# Reshaping a minibinder against a Jeongeupia protein

The starting design is a 63-residue minibinder that lays three strands and their neighbouring loops against a carboxypeptidase regulatory-like domain-containing protein from Jeongeupia.

Target sequence: MKRMPRQLIQTALVVSLATPAIALAGPLPEVQHSAQGIAYISGGVGDEEASAIRAAAGDYNVRLLLTGKQGQYLANAHIQVLDAKGKPVVDATADGPYFYMKLKPGKYQLVATLDERPQQRMLQVAKQGSRSVHLTW

Starting binder: MRLREVTEEEFRAIAEEYRRRYPGRVEVHSMLGNPDRSIRQYAIRYRDRAGRTRTELFLERRR

Predicted structure:
Amino acid sequence: MKRMPRQLIQTALVVSLATPAIALAGPLPEVQHSAQGIAYISGGVGDEEASAIRAAAGDYNVRLLLTGKQGQYLANAHIQVLDAKGKPVVDATADGPYFYMKLKPGKYQLVATLDERPQQRMLQVAKQGSRSVHLTW
Amino acid sequence: MRLREVTEEEFRAIAEEYRRRYPGRVEVHSMLGNPDRSIRQYAIRYRDRAGRTRTELFLERRR
Repeated sequence: MKRMPRQLIQTALVVSLATPAIALAGPLPEVQHSAQGIAYISGGVGDEEASAIRAAAGDYNVRLLLTGKQGQYLANAHIQVLDAKGKPVVDATADGPYFYMKLKPGKYQLVATLDERPQQRMLQVAKQGSRSVHLTW
Repeated sequence: MRLREVTEEEFRAIAEEYRRRYPGRVEVHSMLGNPDRSIRQYAIRYRDRAGRTRTELFLERRR
């Protein structure tokens, strides 16, 4: 019966950086506002950013997910939201597969365009609750 | 919609080219590309000279 000798590797790494405690904030994209005052966020490039957006879902009542037909995440879609009078209330480029917005109650037409291929959806936004819309190209 | 399919090695070469063209302005990501985590994608996000954020997405090609 033989025991193998153990050799302790002594590594002295002293990295002591006193950094101030920073609030635990995920990599949530910056909240943006349309010219008409509608709050929105977009992103999801990278797993941490996607998780942060999904965790913030409760702040938004219309939540878009933009993918290809096989489920692949897409980016750079042009998002237009028109109110019942046909006036644009959101006109922005999606920075990733997620596009979340806080619309006032009402009826809207969503037009999402990627590579010159538009898709349209009618949105009915209630005073409470939320709507998730999965758009596929 | 078709994303370019690349191996990890091909993606690393592409990402290095972006880093040379846009020094200090490039983020590189590997990510699962749908909620059920069945697709791996690579991404290059960068700010161009005009300050606009740009995103290039790729599908992983299996060897």

The binder's His29, Met31 and Arg45 rest on target Val45, while Ile39, Gln41, Thr55 and Leu57 follow the target loop from Gln70 into Asn76. Binder Met1 lies among target Leu74, Leu114, Asp115 and Trp137. All structures and binding effects here are model predictions, and experiments might show otherwise.

Substitutions are in the binder, and each candidate is built from and compared with the best design so far.

## Histidine 29 to phenylalanine, arginine 45 to asparagine, threonine 55 to asparagine

True or false: this candidate is predicted to bind less well.

True, far less well, with no reliable placement on the target. All three original residues touch target Val45, and binder Arg45 forms a salt bridge with target Glu49 that neutral asparagine cannot replace.

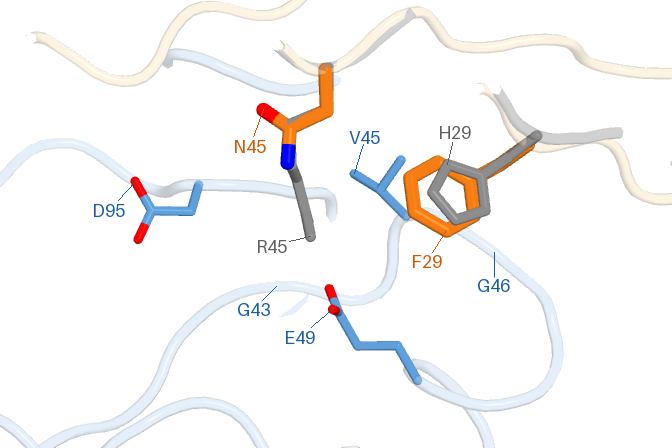
Phe29 and Asn45 overlaid on the earlier pose near target Val45 and Glu49, with old side chains gray, new ones orange and target residues blue. In every panel, a dashed line is a polar contact in that particular model; the description keeps to bonds found in a majority of the models.

## Threonine 55 to valine

If valine goes in, does predicted binding go down?

No, it goes up, and Val55 is carried forward. This third-strand residue still touches target Val45 and Ala75 and keeps its backbone hydrogen bond to Asn76. Swapping a hydroxyl for a methyl probably suits those nonpolar neighbours.

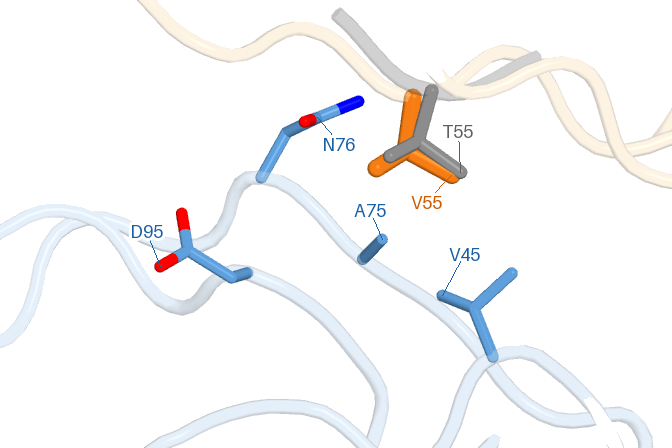
Threonine 55 to valine beside target Val45, Ala75 and Asn76.

## Isoleucine 39 to leucine, threonine 53 to alanine, leucine 57 to histidine

Is this candidate predicted to be an improvement?

No, a large step backward. Leu39 keeps target Gln70 but loses Gly71 and Gln72, while position 53 stays out of contact. His57 adds target Tyr73 but brings a polar ring against Leu74 and Ala75, a possible mismatch. Binder Arg37 also loses a salt bridge to target Asp47.

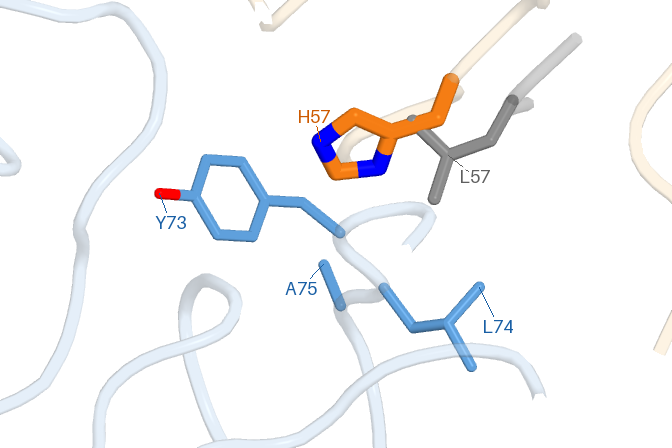
Leucine 57 to histidine beside target Tyr73, Leu74 and Ala75.

## Leucine 32 to isoleucine

Could isoleucine give a tighter predicted hold?

No, the hold stays similar. This loop residue bonds to target Asp47 through its backbone, which either side chain allows. Binder Arg37's salt bridge disappears at no evident cost.

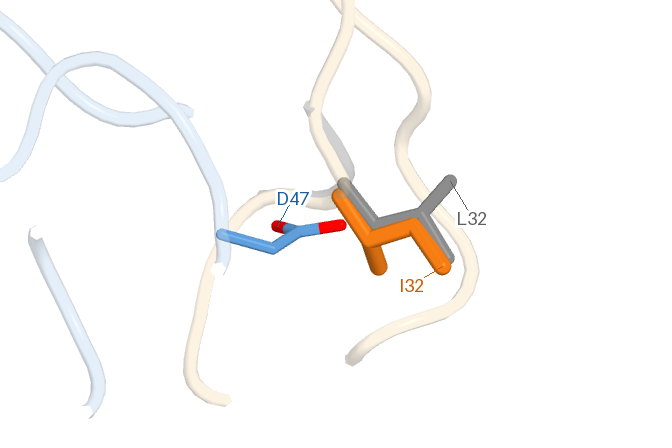
Leucine 32 to isoleucine beside target Asp47.

## Threonine 53 to histidine

What would you expect this to do to binding strength?

Probably nothing: the prediction is about the same. Neither residue makes steady contact with the target from this third-strand position.

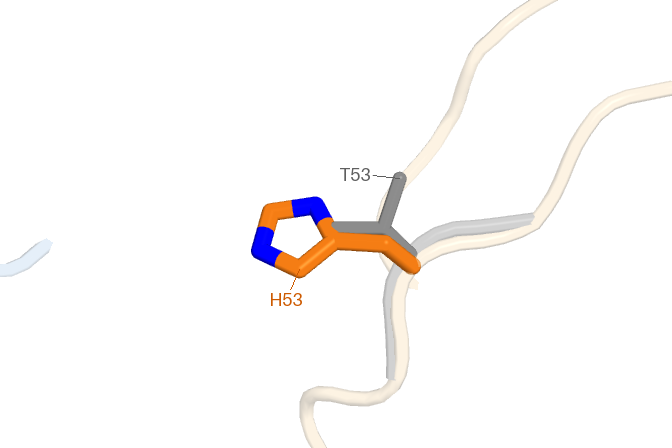
Threonine 53 to histidine, with the old binder overlaid on the new pose and no target residue close enough to draw.

## Histidine 29 to tyrosine, glutamine 41 to histidine

True or false: this pair is expected to weaken binding.

True. Tyr29 still covers target Val45 and Gly46. His41 keeps the hydrogen bond to target Tyr73's backbone but stops packing against that residue, as does binder Met31. Poorer coverage of Tyr73 may explain the decline.

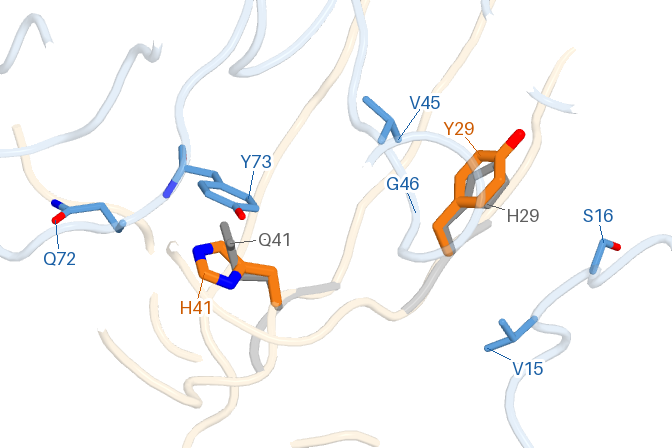
Tyr29 and His41 near target Val45, Gly46, Gln72 and Tyr73, with the old binder overlaid on the new pose.

## Leucine 59 to glutamate

If glutamate goes in, does predicted binding drop?

No, it holds steady. Leu59 only grazes target Gln72, and Glu59 settles against it. This polar edge of the interface seems to tolerate a charge.

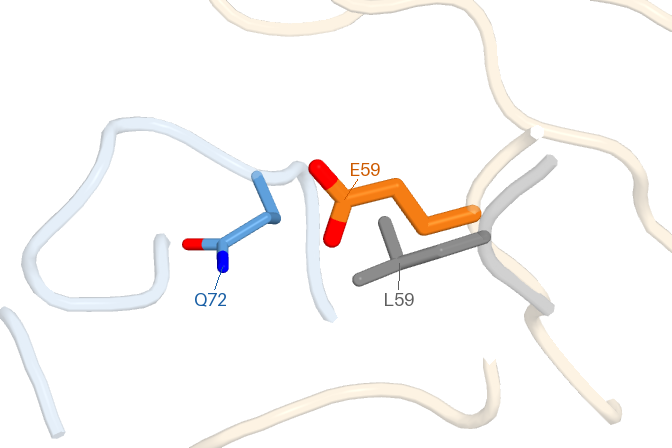
Leucine 59 to glutamate beside target Gln72.

## Isoleucine 39 to valine

Is the valine candidate predicted to be an improvement?

No, roughly equal. The shorter side chain gives up steady contact with target Gln70, Gly71 and Gln72, suggesting that this loop packing contributes little.

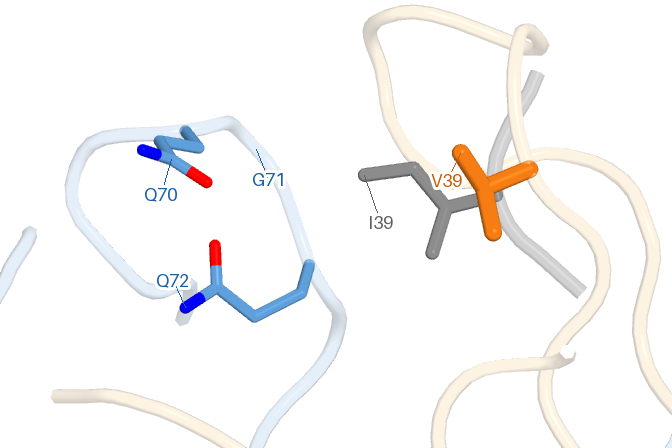
Isoleucine 39 to valine near target Gln70, Gly71 and Gln72.

## Glutamine 41 to alanine, valine 55 to phenylalanine

Could this pair tighten the modelled hold?

No, it is much looser. Ala41 loses glutamine's packing on target Gln72 and Tyr73 and its hydrogen bond to the Tyr73 backbone. Phe55 additionally reaches target Leu74, but binder Leu3 leaves it, and the binder's loop contacts rearrange. Either the missing amide or the added bulk could be responsible.

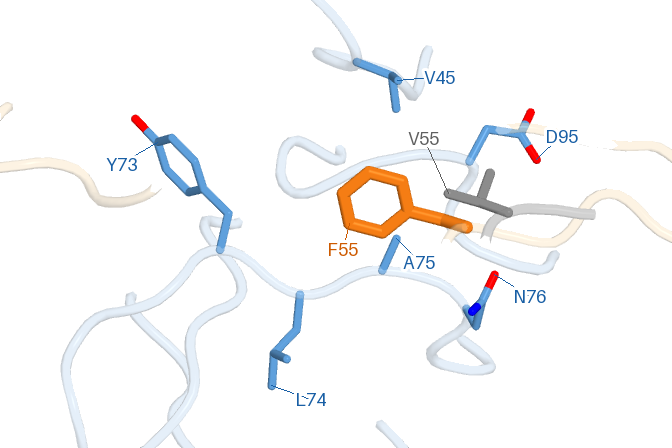
Valine 55 to phenylalanine beside target Val45, Leu74 and Ala75.

## Arginine 37 to asparagine, glutamine 41 to leucine, leucine 57 to valine

What would you expect these to do to binding?

Probably weaken it greatly, and no dependable pose emerges. Asn37 lacks the charge that paired with target Asp47, Leu41's side chain cannot hydrogen-bond to target Tyr73, and Val57 offers target Leu74 and Ala75 less surface. Their separate effects are unknown.

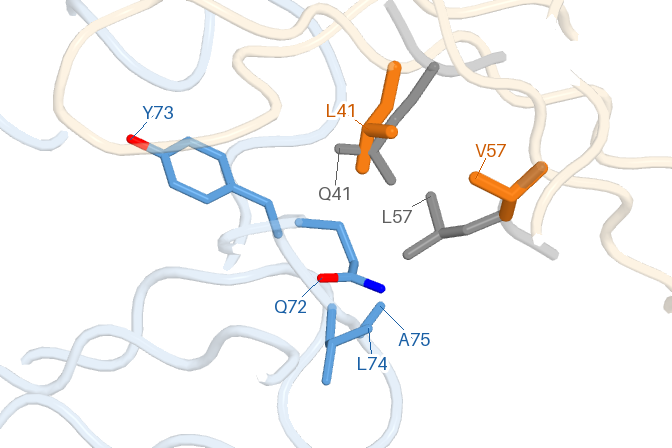
Leu41 and Val57 with target Gln72, Tyr73, Leu74 and Ala75.

## Glutamate 56 to lysine, leucine 57 to phenylalanine

True or false: this candidate is predicted to bind less well.

False; it is predicted to bind better, and both substitutions are kept. Phe57 retains target Leu74 and Ala75 and extends to Tyr73 and Pro97, a patch suited to a broad nonpolar ring. Position 56 has no steady contact either way, so the ring is the likelier cause, though it is not tested alone.

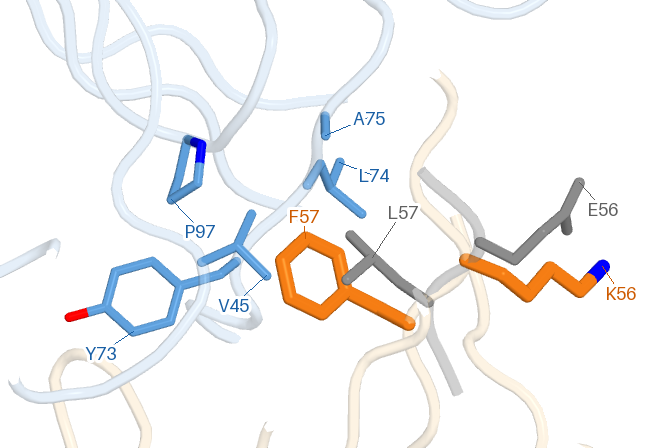
Lys56 and Phe57, with target Tyr73, Leu74, Ala75 and Pro97.

## Arginine 45 to proline, valine 55 to isoleucine

If both go in, does predicted binding go down?

Yes, sharply, and the binder finds no convincing pose. Proline removes the charge facing target Glu49 and may distort the binder's second strand, while isoleucine adds bulk where valine meets target Val45 and Ala75.

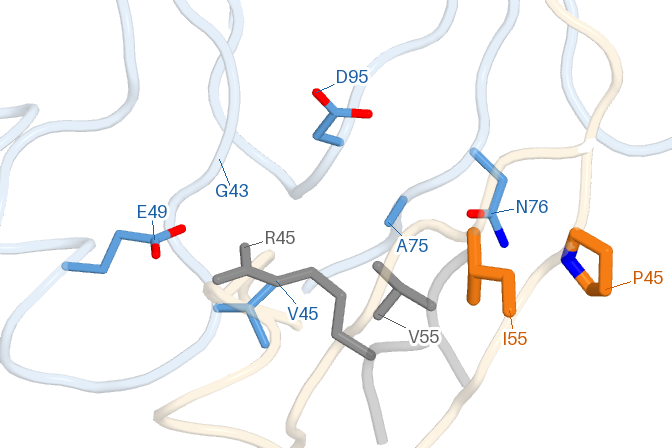
Pro45 and Ile55 overlaid on the earlier pose near target Val45, Glu49 and Ala75.

## Glycine 33 to alanine, phenylalanine 57 to isoleucine

Is this pair predicted to be an improvement?

No, a step backward. Ala33 leans on target Tyr73, which glycine only brushed, but Ile57 loses both Tyr73 and Pro97, plausibly the greater change. Binder Met1 also loses backbone hydrogen bonds to target Gln72 and Trp137.

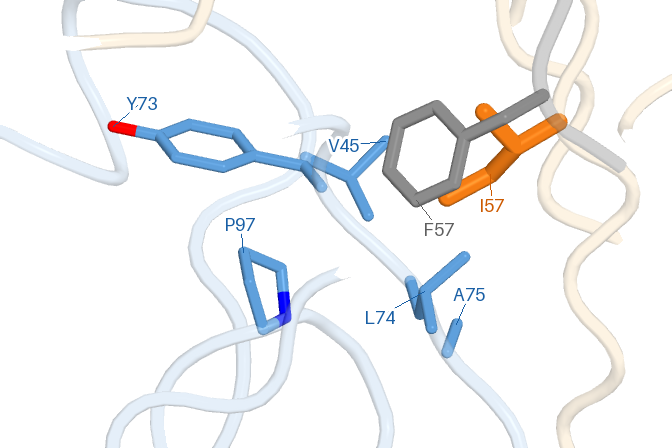
Phenylalanine 57 to isoleucine near target Tyr73, Leu74, Ala75 and Pro97.

## Arginine 45 to leucine, phenylalanine 57 to leucine

Could these leucines give a tighter predicted hold?

No, a looser one. Leu45 still touches target Val45 but cannot pair with Glu49, and Leu57 falls short of target Tyr73 and Pro97. Both losses may matter.

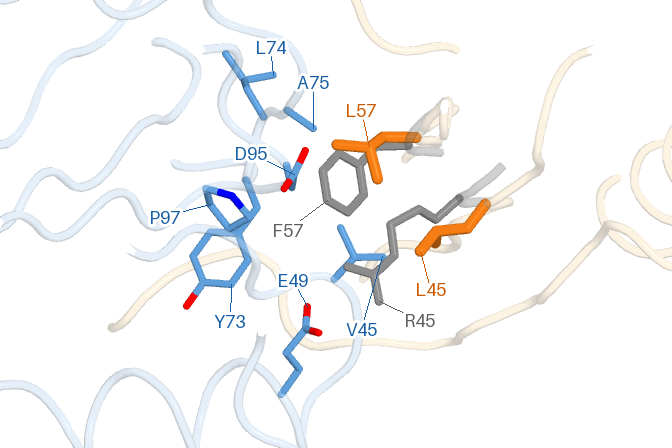
Leu45 and Leu57 near target Val45, Glu49, Tyr73 and Pro97.

## Arginine 2 to glutamine, glycine 33 to leucine, valine 55 to alanine

What would you expect these to do to binding strength?

Probably weaken it considerably. The pose shifts, with Gln2 skimming target Gln70 and Gln72, and Leu33 pressing on Gln72 and Tyr73. Ala55 keeps its backbone bond to target Asn76 but loses Val45 and Ala75, perhaps leaving a hollow.

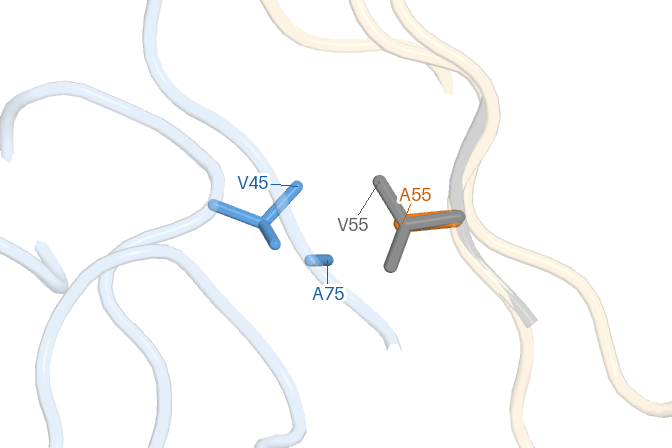
Valine 55 to alanine near target Val45 and Ala75, with the old binder overlaid on the new pose.

## Methionine 31 to leucine, phenylalanine 57 to leucine

True or false: predicted binding falls with this pair.

True, by a wide margin. Leu31 keeps target Gly46 and Tyr73 but drops Val45 and Asp47, while Leu57 again gives up target Tyr73 and Pro97. Thinner packing at both sites probably contributes.

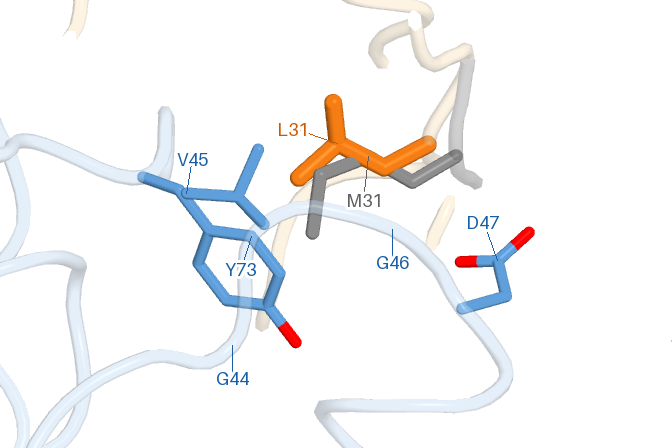
Methionine 31 to leucine near target Val45, Gly46, Asp47 and Tyr73.

## Phenylalanine 57 to glutamate

If glutamate goes in here, does predicted binding go down?

Yes, steeply. Glu57 gains a hydrogen bond to target Ala75's backbone but loses Tyr73 and Pro97 and puts a charge against Leu74. This lone substitution supports a preference for a large nonpolar side chain here.

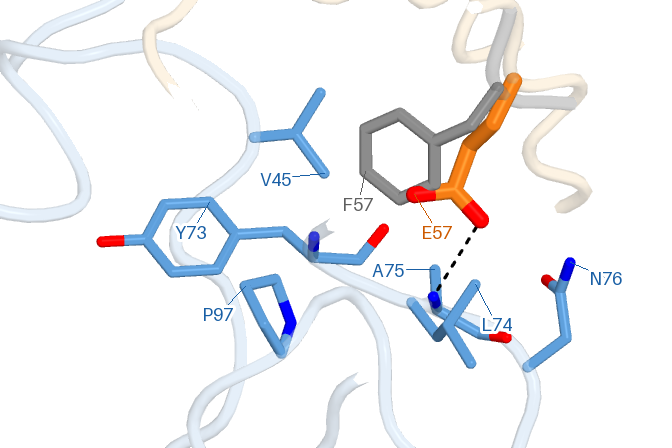
Phenylalanine 57 to glutamate near target Tyr73, Leu74, Ala75 and Pro97.

## Methionine 31 to lysine, leucine 32 to valine, threonine 53 to valine

Is this candidate predicted to be an improvement?

Yes, and all three are carried forward. Lys31 trades methionine's packing for a backbone-to-backbone hydrogen bond with target Asp47. Val32 now rests on target Tyr73, and binder Gly33 takes over its backbone bond to Asp47. Val53 touches target Asp95, as threonine does by this stage. The gain may come from a better-seated loop, but no single substitution can be credited.

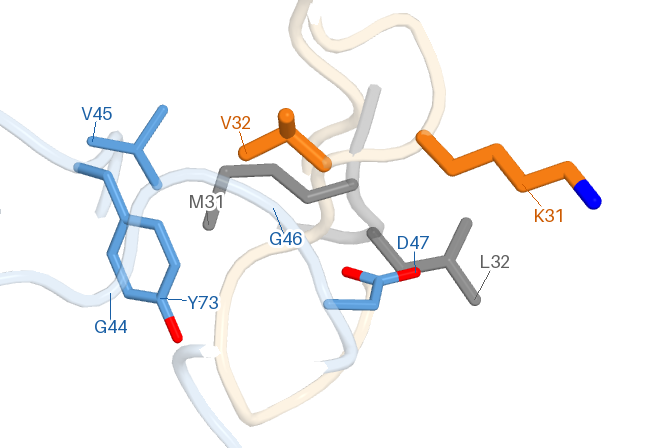
Lys31 and Val32 near target Val45, Gly46, Asp47 and Tyr73.

## Arginine 45 to glutamine, valine 55 to threonine

Could this pair give a tighter predicted hold?

No, a far looser one. Gln45 retains a hydrogen bond to target Asp95's backbone but loses Val45 and the Glu49 salt bridge. Thr55 also bonds to that backbone, yet returns a hydroxyl to the nonpolar spot where valine did better.

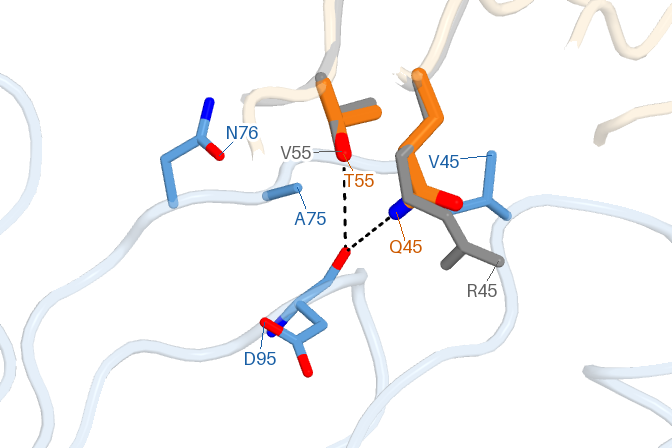
Gln45 and Thr55 near target Val45, Ala75, Asn76 and Asp95, with the old binder overlaid on the new pose.

## The resulting design

The best design overall carries Lys31, Val32, Val53, Val55, Lys56 and Phe57. It is predicted to bind far better than the starting design, with a confidently modelled interface.

Final binder: MRLREVTEEEFRAIAEEYRRRYPGRVEVHSKVGNPDRSIRQYAIRYRDRAGRVRVKFFLERRR

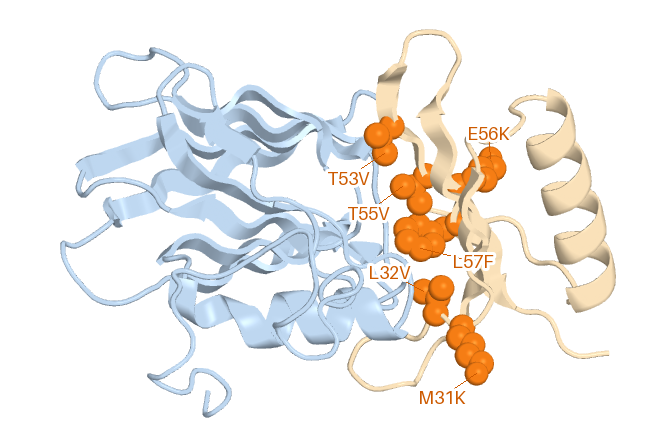
The final complex, with the target pale blue, the binder pale orange and the changed side chains as orange spheres.

## What this target wants

The predictions favor nonpolar packing from the binder's third strand: compact valine at 55 against target Val45 and Ala75, and phenylalanine at 57 across target Tyr73, Leu74, Ala75 and Pro97. They disfavor threonine at 55 and glutamate at 57. Other sizes at 55 and aliphatic replacements for Phe57 also fare poorly, though only in combinations.

Around this core, the predictions favor keeping binder Arg45 for target Glu49 and Gln41 for the backbone of target Tyr73. Every candidate replacing either does worse, although each carries other substitutions too. The favored loop, with Lys31 and Val32, offers backbone hydrogen bonds to target Asp47 and packing on Tyr73.

Binder positions 39, 53 and 59 tolerate the single substitutions tried, and Arg37's salt bridge appears dispensable. An extra hydrogen bond is not predicted to rescue a design that puts polar groups into the nonpolar core.